User: The target is (S)-ureidoglycine aminohydrolase cupin domain-containing protein.

Target sequence: MSQIGIEKGLSLQEAKRRGVFAWPTWECAASIFPWTYDADEECYLLEGRVEVTPEGGEPVSFGAGDYVRFPAGMSCTWRVIEPVRKHYVFR

Starting antibody Fv, with heavy (HC) and light (LC) chains each numbered sequentially: VH: EVQLLESGGGLVQPGGSLRLSCAASGFTFSGAYMSWVRQAPGKGLEWVSAIYSHRNKTYYADSVKGRFTISRDNSKNTLYLQMNSLRAEDTAVYYCAKNGESINVMVFWGQGTLVTVSS VL: DIVMTQSPDSLAVSLGERATINCKSSQSLLLKLLGINLVAWYQQKPGQPPKLLIYWASTRASGVPDRFSGSGSGTDFTLTISSLQAEDVAVYYCQQNRLIPRTFGQGTKVEIK

Predicted structure:
Amino acid sequence: MSQIGIEKGLSLQEAKRRGVFAWPTWECAASIFPWTYDADEECYLLEGRVEVTPEGGEPVSFGAGDYVRFPAGMSCTWRVIEPVRKHYVFR
Amino acid sequence: EVQLLESGGGLVQPGGSLRLSCAASGFTFSGAYMSWVRQAPGKGLEWVSAIYSHRNKTYYADSVKGRFTISRDNSKNTLYLQMNSLRAEDTAVYYCAKNGESINVMVFWGQGTLVTVSS
Amino acid sequence: DIVMTQSPDSLAVSLGERATINCKSSQSLLLKLLGINLVAWYQQKPGQPPKLLIYWASTRASGVPDRFSGSGSGTDFTLTISSLQAEDVAVYYCQQNRLIPRTFGQGTKVEIK
């Protein structure tokens, strides 16, 4: 099974090189919600603090400056601890 | 070319209901962040509601929460605002707006549609 | 909610002269990671919808003349029209994009003296 991939503290130069800042944006207030990924998602968090717990797995934490990959088919629970702002793309 | 065309405004009594539509063209509607902004006659702008494409997340100003519902029909490229329990203070021109793809600000605006709530 | 307060409420400026509009937010609009301030400025001419002028405090939107400039950081922001033209008669609004709900300033009416 594919896992959540995290590159902590991805530099702004590398994020720009990847084209992140041309991707659509999303915001979310503090909340807890279930989610299932229909496609791979890659995102770069601009702010926030989040804990995502895959079904049957261990929680994974990430926040501002982190680049995160979510595998298609994964069901999980998102816990937004501090409001999130991110750029994202589906693969 | 992005085009947004609001419709559905009119005269309605207090406590009544009205549904606004915003017909969209010139962009991929299903991926767009869309907003409603209103302006009472002679007054300033007030953000009313928004809907993200990602997870269909919706947001409302406190002044309309529980009374208004934003929605979209991607098959018709149309944004909606269902307005229930209307009050005199809801009288305004209602604008449909589209955010930029990577810029989370309202870049494109429609012409507006007037809603008048009067007894 | 973030309160946006503009000053002045109206101003009259001679053609070709400088117009300055201030906007103050009740909370910082800085997005620390990118070093950008999440404030936009809109122009609304009579009978027309708003038009985006400036975003991220100082970036001009496409097609906006360079006589329009934005500056400021944190909680204090300024829109400047360096040489007022007749077509610049309008109401100008600042708007924060830092938090939901989005909020606008009350507007500043710019007239020719």

Reply: Every structure and binding effect here is a computational prediction, not a measurement.

User: LC L33 sits against target L12, Y44, L46 and G65. Should the LC L33W variant bind worse than the starting design?

Reply: Yes, it is predicted to bind far worse. Tryptophan keeps those partners and hydrogen-bonds to target Y44, but LC L34 loses target L12, and HC S102 loses its bond to target F21. The bulky ring may shift how the binder sits.

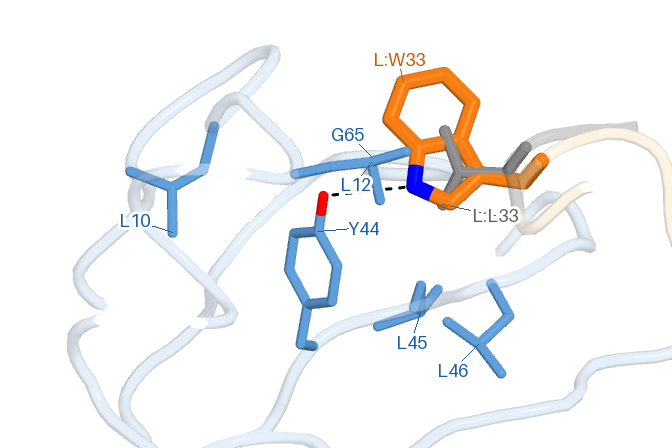
LC L33W near target L12, Y44, L46 and G65, with the old side chain gray, the new one orange and target residues blue. Each close-up shows one of several predicted models, with close polar atoms joined by dashes; the description keeps to bonds found in a majority of the models.

User: HC Y52 touches target W26 and hydrogen-bonds to E27. Characterise the outcome of HC Y52L.

Reply: Predicted binding is greatly impaired. Leucine keeps only target W26, while HC H54 loses its backbone bond to that residue and HC R55 loses target W26 and F33. Leucine seems to unsettle the surrounding CDR-H2 loop.

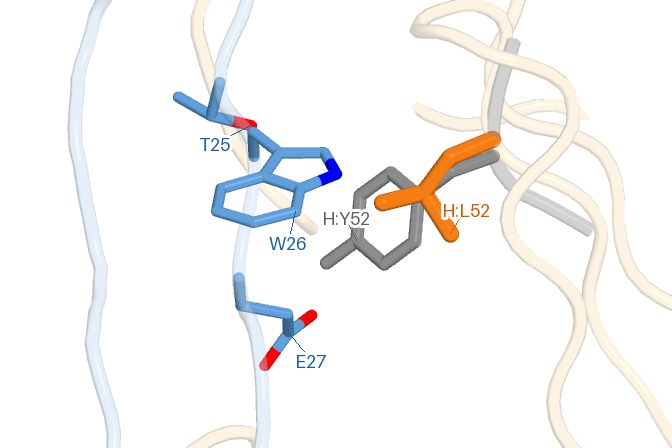
HC Y52L beside target T25, W26 and E27.

User: HC H54 contacts target W26, Y88 and F90; HC S102, target F21 and A22; LC L31, target L46 and E47; and LC L33, the patch around target Y44. What is the effect of HC H54R and S102Y with LC L31H and L33W?

Reply: Very unfavourable: predicted binding suffers badly. No reliable bound arrangement emerges, so the new contacts are unknown. LC L33W is harmful alone and may contribute.

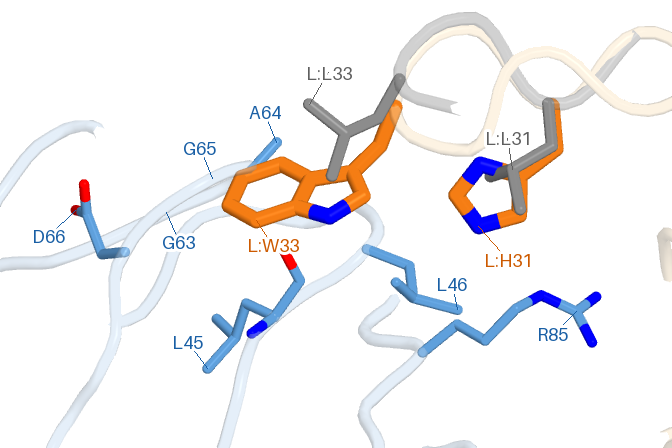
LC L33W and L31H laid onto the earlier design's pose, near target L46, G65 and R85.

User: HC S53 grazes target Y88, and HC E101 grazes target W23, P24 and T25. Could HC S53A and E101Q boost affinity, together with HC H54G and S102E at the sites just described?

Reply: No, they are expected to reduce it sharply. HC G54 only brushes target Y88, and the other three make no lasting contact. Stripping contacts from two loops is the likely cause.

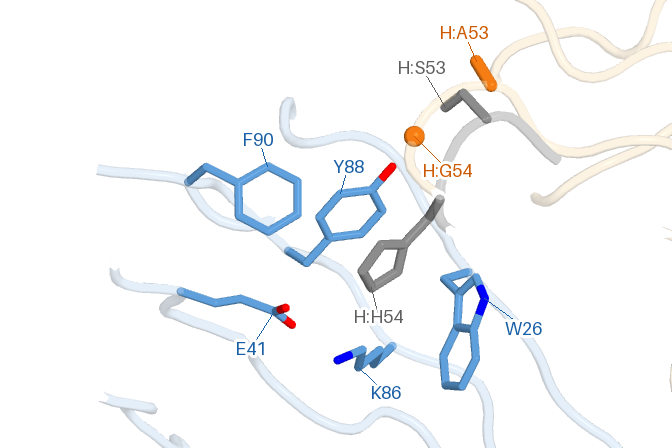
HC H54G and S53A near target W26, Y88 and F90.

User: Would you expect HC Y52H, replacing the tyrosine against target W26 and E27, to loosen the hold?

Reply: No, the predicted hold is about unchanged. Histidine lies against target W26 and Y88 and hydrogen-bonds to the T25 backbone, which may offset losing E27. The starting sequence remains the working design.

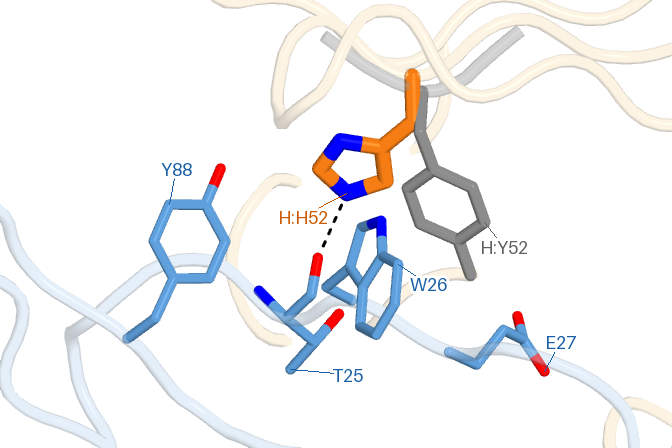
HC Y52H with target T25, W26, E27 and Y88.

User: HC S102 bonds to the target F21 backbone and touches A22, while LC L31 meets target L46 and E47. Should HC S102F with LC L31W bind worse than the working design?

Reply: Yes, far worse in the prediction, which cannot place the binder with confidence. One or both rings may be too large for these sites.

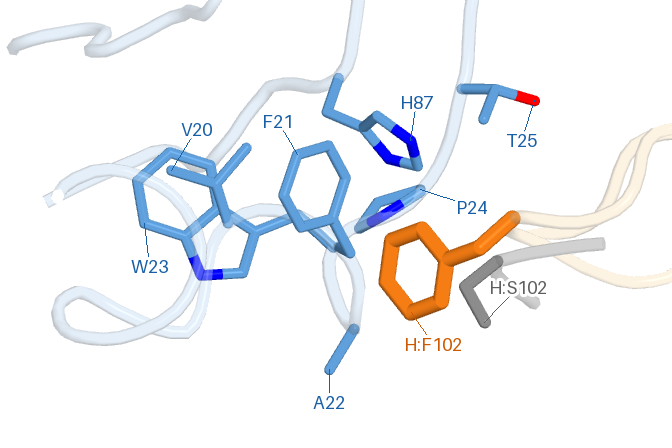
HC S102F laid onto the earlier design's pose, near target F21, A22 and W23.

User: HC R55 lies among target W26, F33, W35 and W78, hydrogen-bonds to Y37 and sits close to K86. Characterise the outcome of HC R55M.

Reply: Predicted binding improves greatly, and this becomes the working design. Methionine keeps all four aromatic partners. HC H54 gains a hydrogen bond to target E41, and HC K57 reaches target C28 and F33. A flexible, uncharged side chain probably suits this aromatic pocket and relieves repulsion from target K86, outweighing the lost Y37 bond.

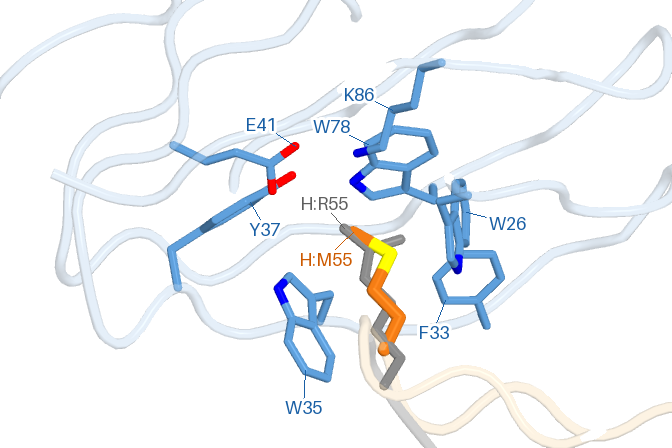
HC R55M among target W26, F33, W35, W78 and K86.

User: HC Y59 now bonds to the target A29 backbone, and HC N104 to target E27. LC L34 touches target L12, F21 and L46, and LC L38 grazes target R85. What is the effect of HC Y59H and N104M with LC L34G and L38W?

Reply: Unfavourable: predicted binding suffers. HC M104 rests on target T25 and E27, and LC W38 on target R85, but both hydrogen bonds go and LC G34 keeps only glancing contacts. These losses may outweigh the gains, which include new CDR-H3 bonds to target T25.

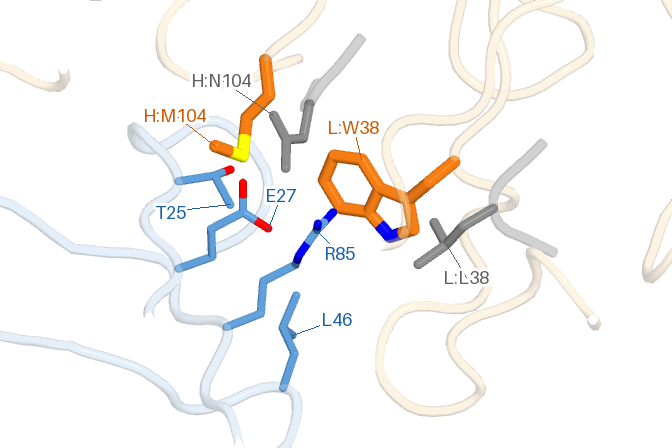
HC N104M and LC L38W near target T25, E27 and R85.

User: Could LC L34Y, replacing that leucine against target L12, F21 and L46, boost affinity?

Reply: No, it is predicted to reduce it. Tyrosine keeps those contacts and bonds to target Y44, but LC L33 loses target L12, Y44 and L46. The larger residue apparently displaces its neighbour.

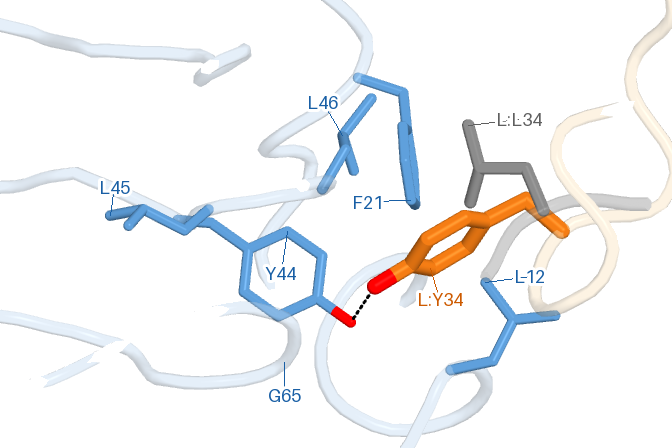
LC L34Y with target L12, F21, Y44 and L46.

User: HC Y52 now rests on target W26 alone. Would you expect HC Y52W to loosen the hold?

Reply: No, the modelled hold is about the same, so tyrosine stays. Tryptophan spreads across target T25, W26 and E27, suggesting room for a larger ring but little reward.

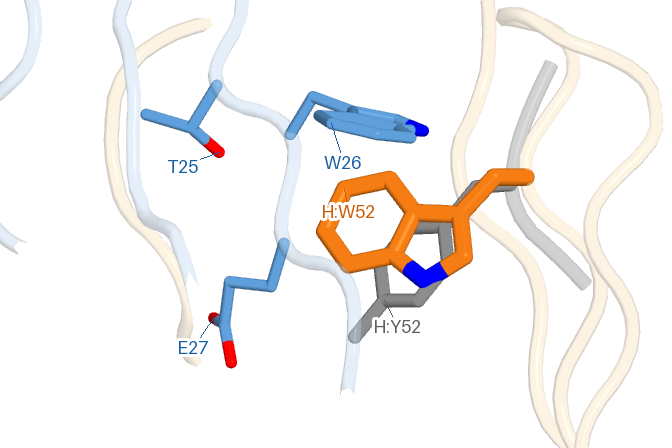
HC Y52W beside target T25, W26 and E27.

User: HC E101 only skims target W23, P24 and T25. Should HC E101D bind worse than the working design?

Reply: No, it is predicted to bind about equally, and is not kept. Aspartate skims the same residues, so shortening this peripheral acid probably matters little.

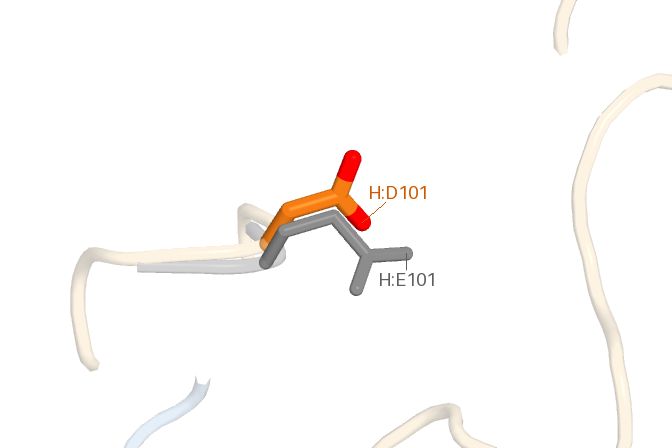
HC E101D, with no target residue close enough to be drawn.

User: HC M55 nestles against target W26, F33, W35 and W78. Characterise the outcome of HC M55P.

Reply: Predicted binding is severely impaired. Proline misses target W78, and HC H54 loses its packing against target W26 and a bond to K86. Proline likely underfills the pocket and constrains the loop.

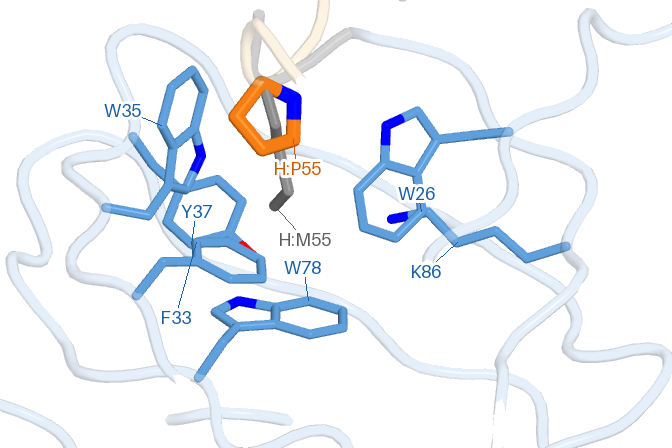
HC M55P among target W26, F33, W35 and W78.

User: HC Y52 touches target W26, HC Y59 bonds to target A29, and LC L33 covers the target Y44 patch. LC R98 forms a salt bridge with target E47 and a backbone bond to R85. What is the effect of HC Y52D and Y59F with LC L33F and R98Q?

Reply: Strongly unfavourable for predicted binding, with no trustworthy placement on the target. Removing the bridging charge or enlarging LC L33 could contribute, but the substitutions cannot be separated.

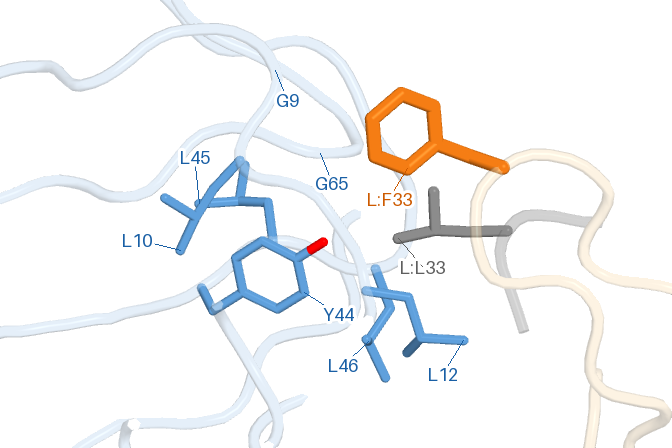
LC L33F near target L12, Y44, L46 and G65.

User: HC Y33 contacts target T25 and W26, bonding to the T25 backbone, and HC N104 bonds to target E27. Could HC Y33H with N104D boost affinity?

Reply: Yes, a boost is predicted, and both join the working design. The contacts do not explain it: HC H33 has no stable target partner, and HC D104 puts a negative charge near the acidic target E27.

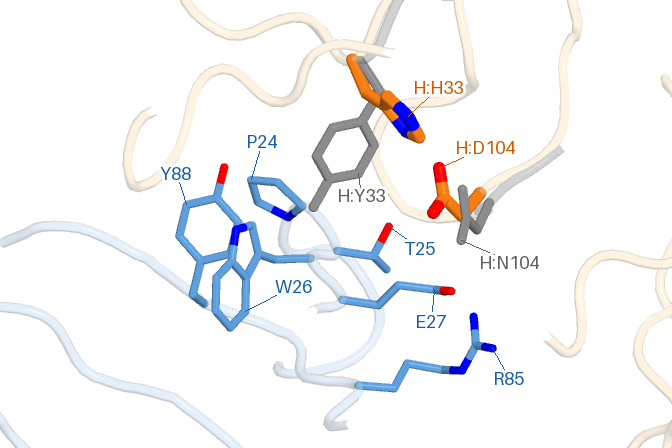
HC N104D and Y33H near target T25, W26, E27 and R85.

User: HC H54 touches target W26, Y88 and F90 and hydrogen-bonds to W26, E41 and K86. Would you expect HC H54Y to loosen the hold?

Reply: No, the computed hold is about unchanged, and the variant is set aside. Tyrosine keeps those interactions and adds packing against target E41 and K86, while HC M55 loses a contact with target Y37. Either polar ring seems to serve.

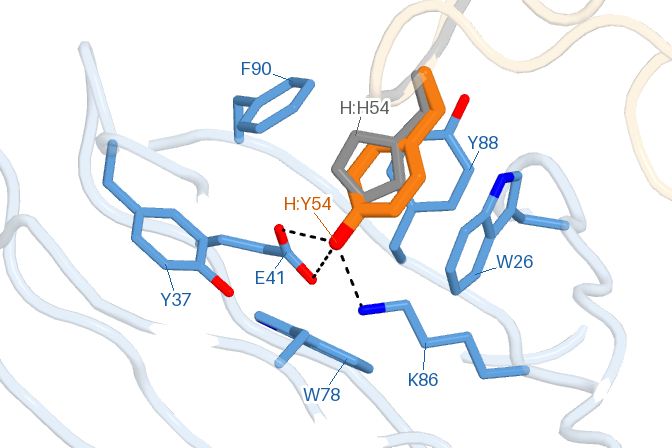
HC H54Y with target W26, E41, K86, Y88 and F90.

User: HC Y52 currently meets target W26 and E27, and HC K57 lies along target W26, C28 and F33. Should HC Y52E with K57N bind worse than the working design?

Reply: No, predicted binding is similar, and neither is kept. Both new residues retain only target W26. A bond from HC S53 to target Y88 and a salt bridge from HC D104 to target R85 may compensate.

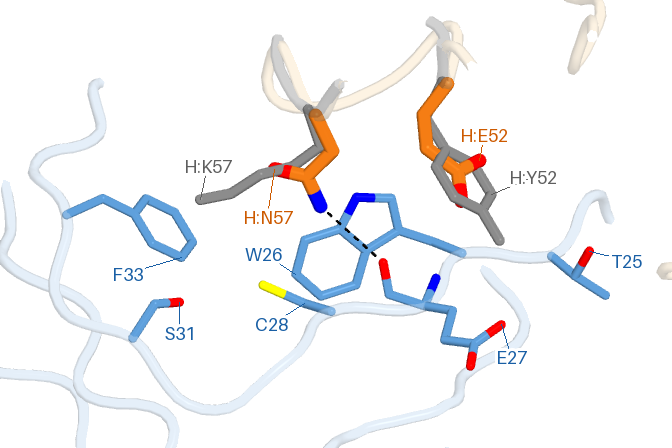
HC K57N and Y52E near target W26, E27, C28 and F33.

User: HC D104 sits near target E27, which LC I100 touches. Characterise the outcome of HC D104N with LC I100R.

Reply: Predicted binding is impaired. HC N104 regains its hydrogen bond to target E27, and LC R100 forms a salt bridge with the same residue. These attractive contacts leave the decline unexplained.

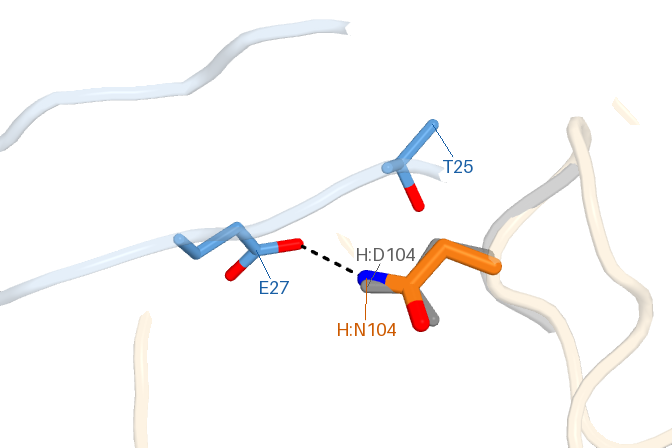
HC D104N beside target T25 and E27.

User: HC H54 bonds to target W26, E41 and K86; HC K57 contacts target W26, C28 and F33; HC E101 skims target W23 to T25; and LC I100 touches target E27. What is the effect of HC H54Y, K57T and E101S with LC I100Y?

Reply: Favourable: predicted binding improves, and all four are kept. HC Y54 bonds to target E41 and K86, HC T57 bonds to target W26, HC S101 pairs backbone to backbone with target T25, and LC Y100 rests on target E27. Since HC H54Y alone is neutral, the gain probably involves the other substitutions or their combination.

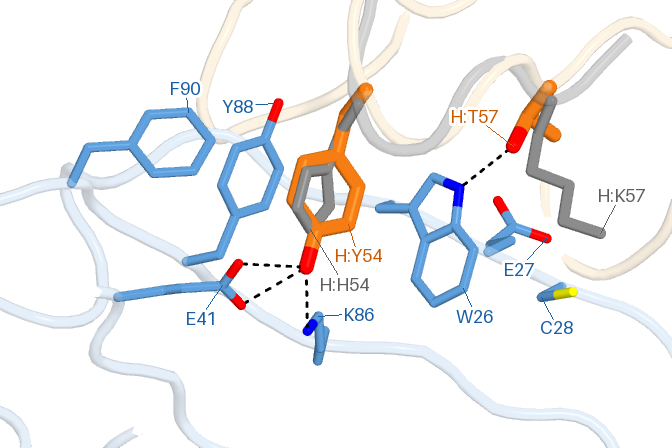
HC H54Y and K57T near target W26, E41, K86 and Y88.

User: Which design is best overall?

Reply: This latest variant, which is predicted to bind far better than the start. It carries HC Y33H, H54Y, R55M, K57T, E101S and N104D, plus LC I100Y.

Its sequence: VH: EVQLLESGGGLVQPGGSLRLSCAASGFTFSGAHMSWVRQAPGKGLEWVSAIYSYMNTTYYADSVKGRFTISRDNSKNTLYLQMNSLRAEDTAVYYCAKNGSSIDVMVFWGQGTLVTVSS VL: DIVMTQSPDSLAVSLGERATINCKSSQSLLLKLLGINLVAWYQQKPGQPPKLLIYWASTRASGVPDRFSGSGSGTDFTLTISSLQAEDVAVYYCQQNRLYPRTFGQGTKVEIK

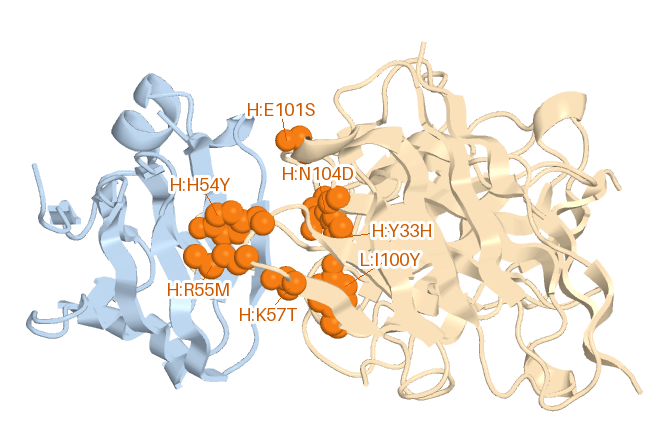
The final complex, with the target pale blue, the binder pale orange and side chains that differ from the start as orange spheres.

User: What does this target want from a binder?

Reply: The predictions most clearly favour a flexible, uncharged methionine at HC 55, in the pocket of target W26, F33, W35 and W78. Arginine and proline both fare far worse. HC 54 suits a polar ring, histidine or tyrosine, that covers target W26, Y88 and F90 while bonding to E41 and K86. HC 52 tolerates tyrosine, histidine, tryptophan and, alongside HC K57N, glutamate, but leucine fares badly.

They also favour keeping leucines at LC 33 and 34, on the hydrophobic patch around target L46. The best design retains LC L31, a small HC S102, and salt bridges from LC R98 to target E47 and LC R102 to target E27, though no variant isolates their value. HC H33 with D104, and HC T57 and S101 with LC Y100, are supported only in their combinations.

The predictions argue against larger rings at LC 33 or 34 and, less certainly, against bulk at HC 102 or LC 31 and glycine at HC 54 or LC 34. An added hydrogen bond appears to be a poor trade when it costs neighbouring residues their contacts.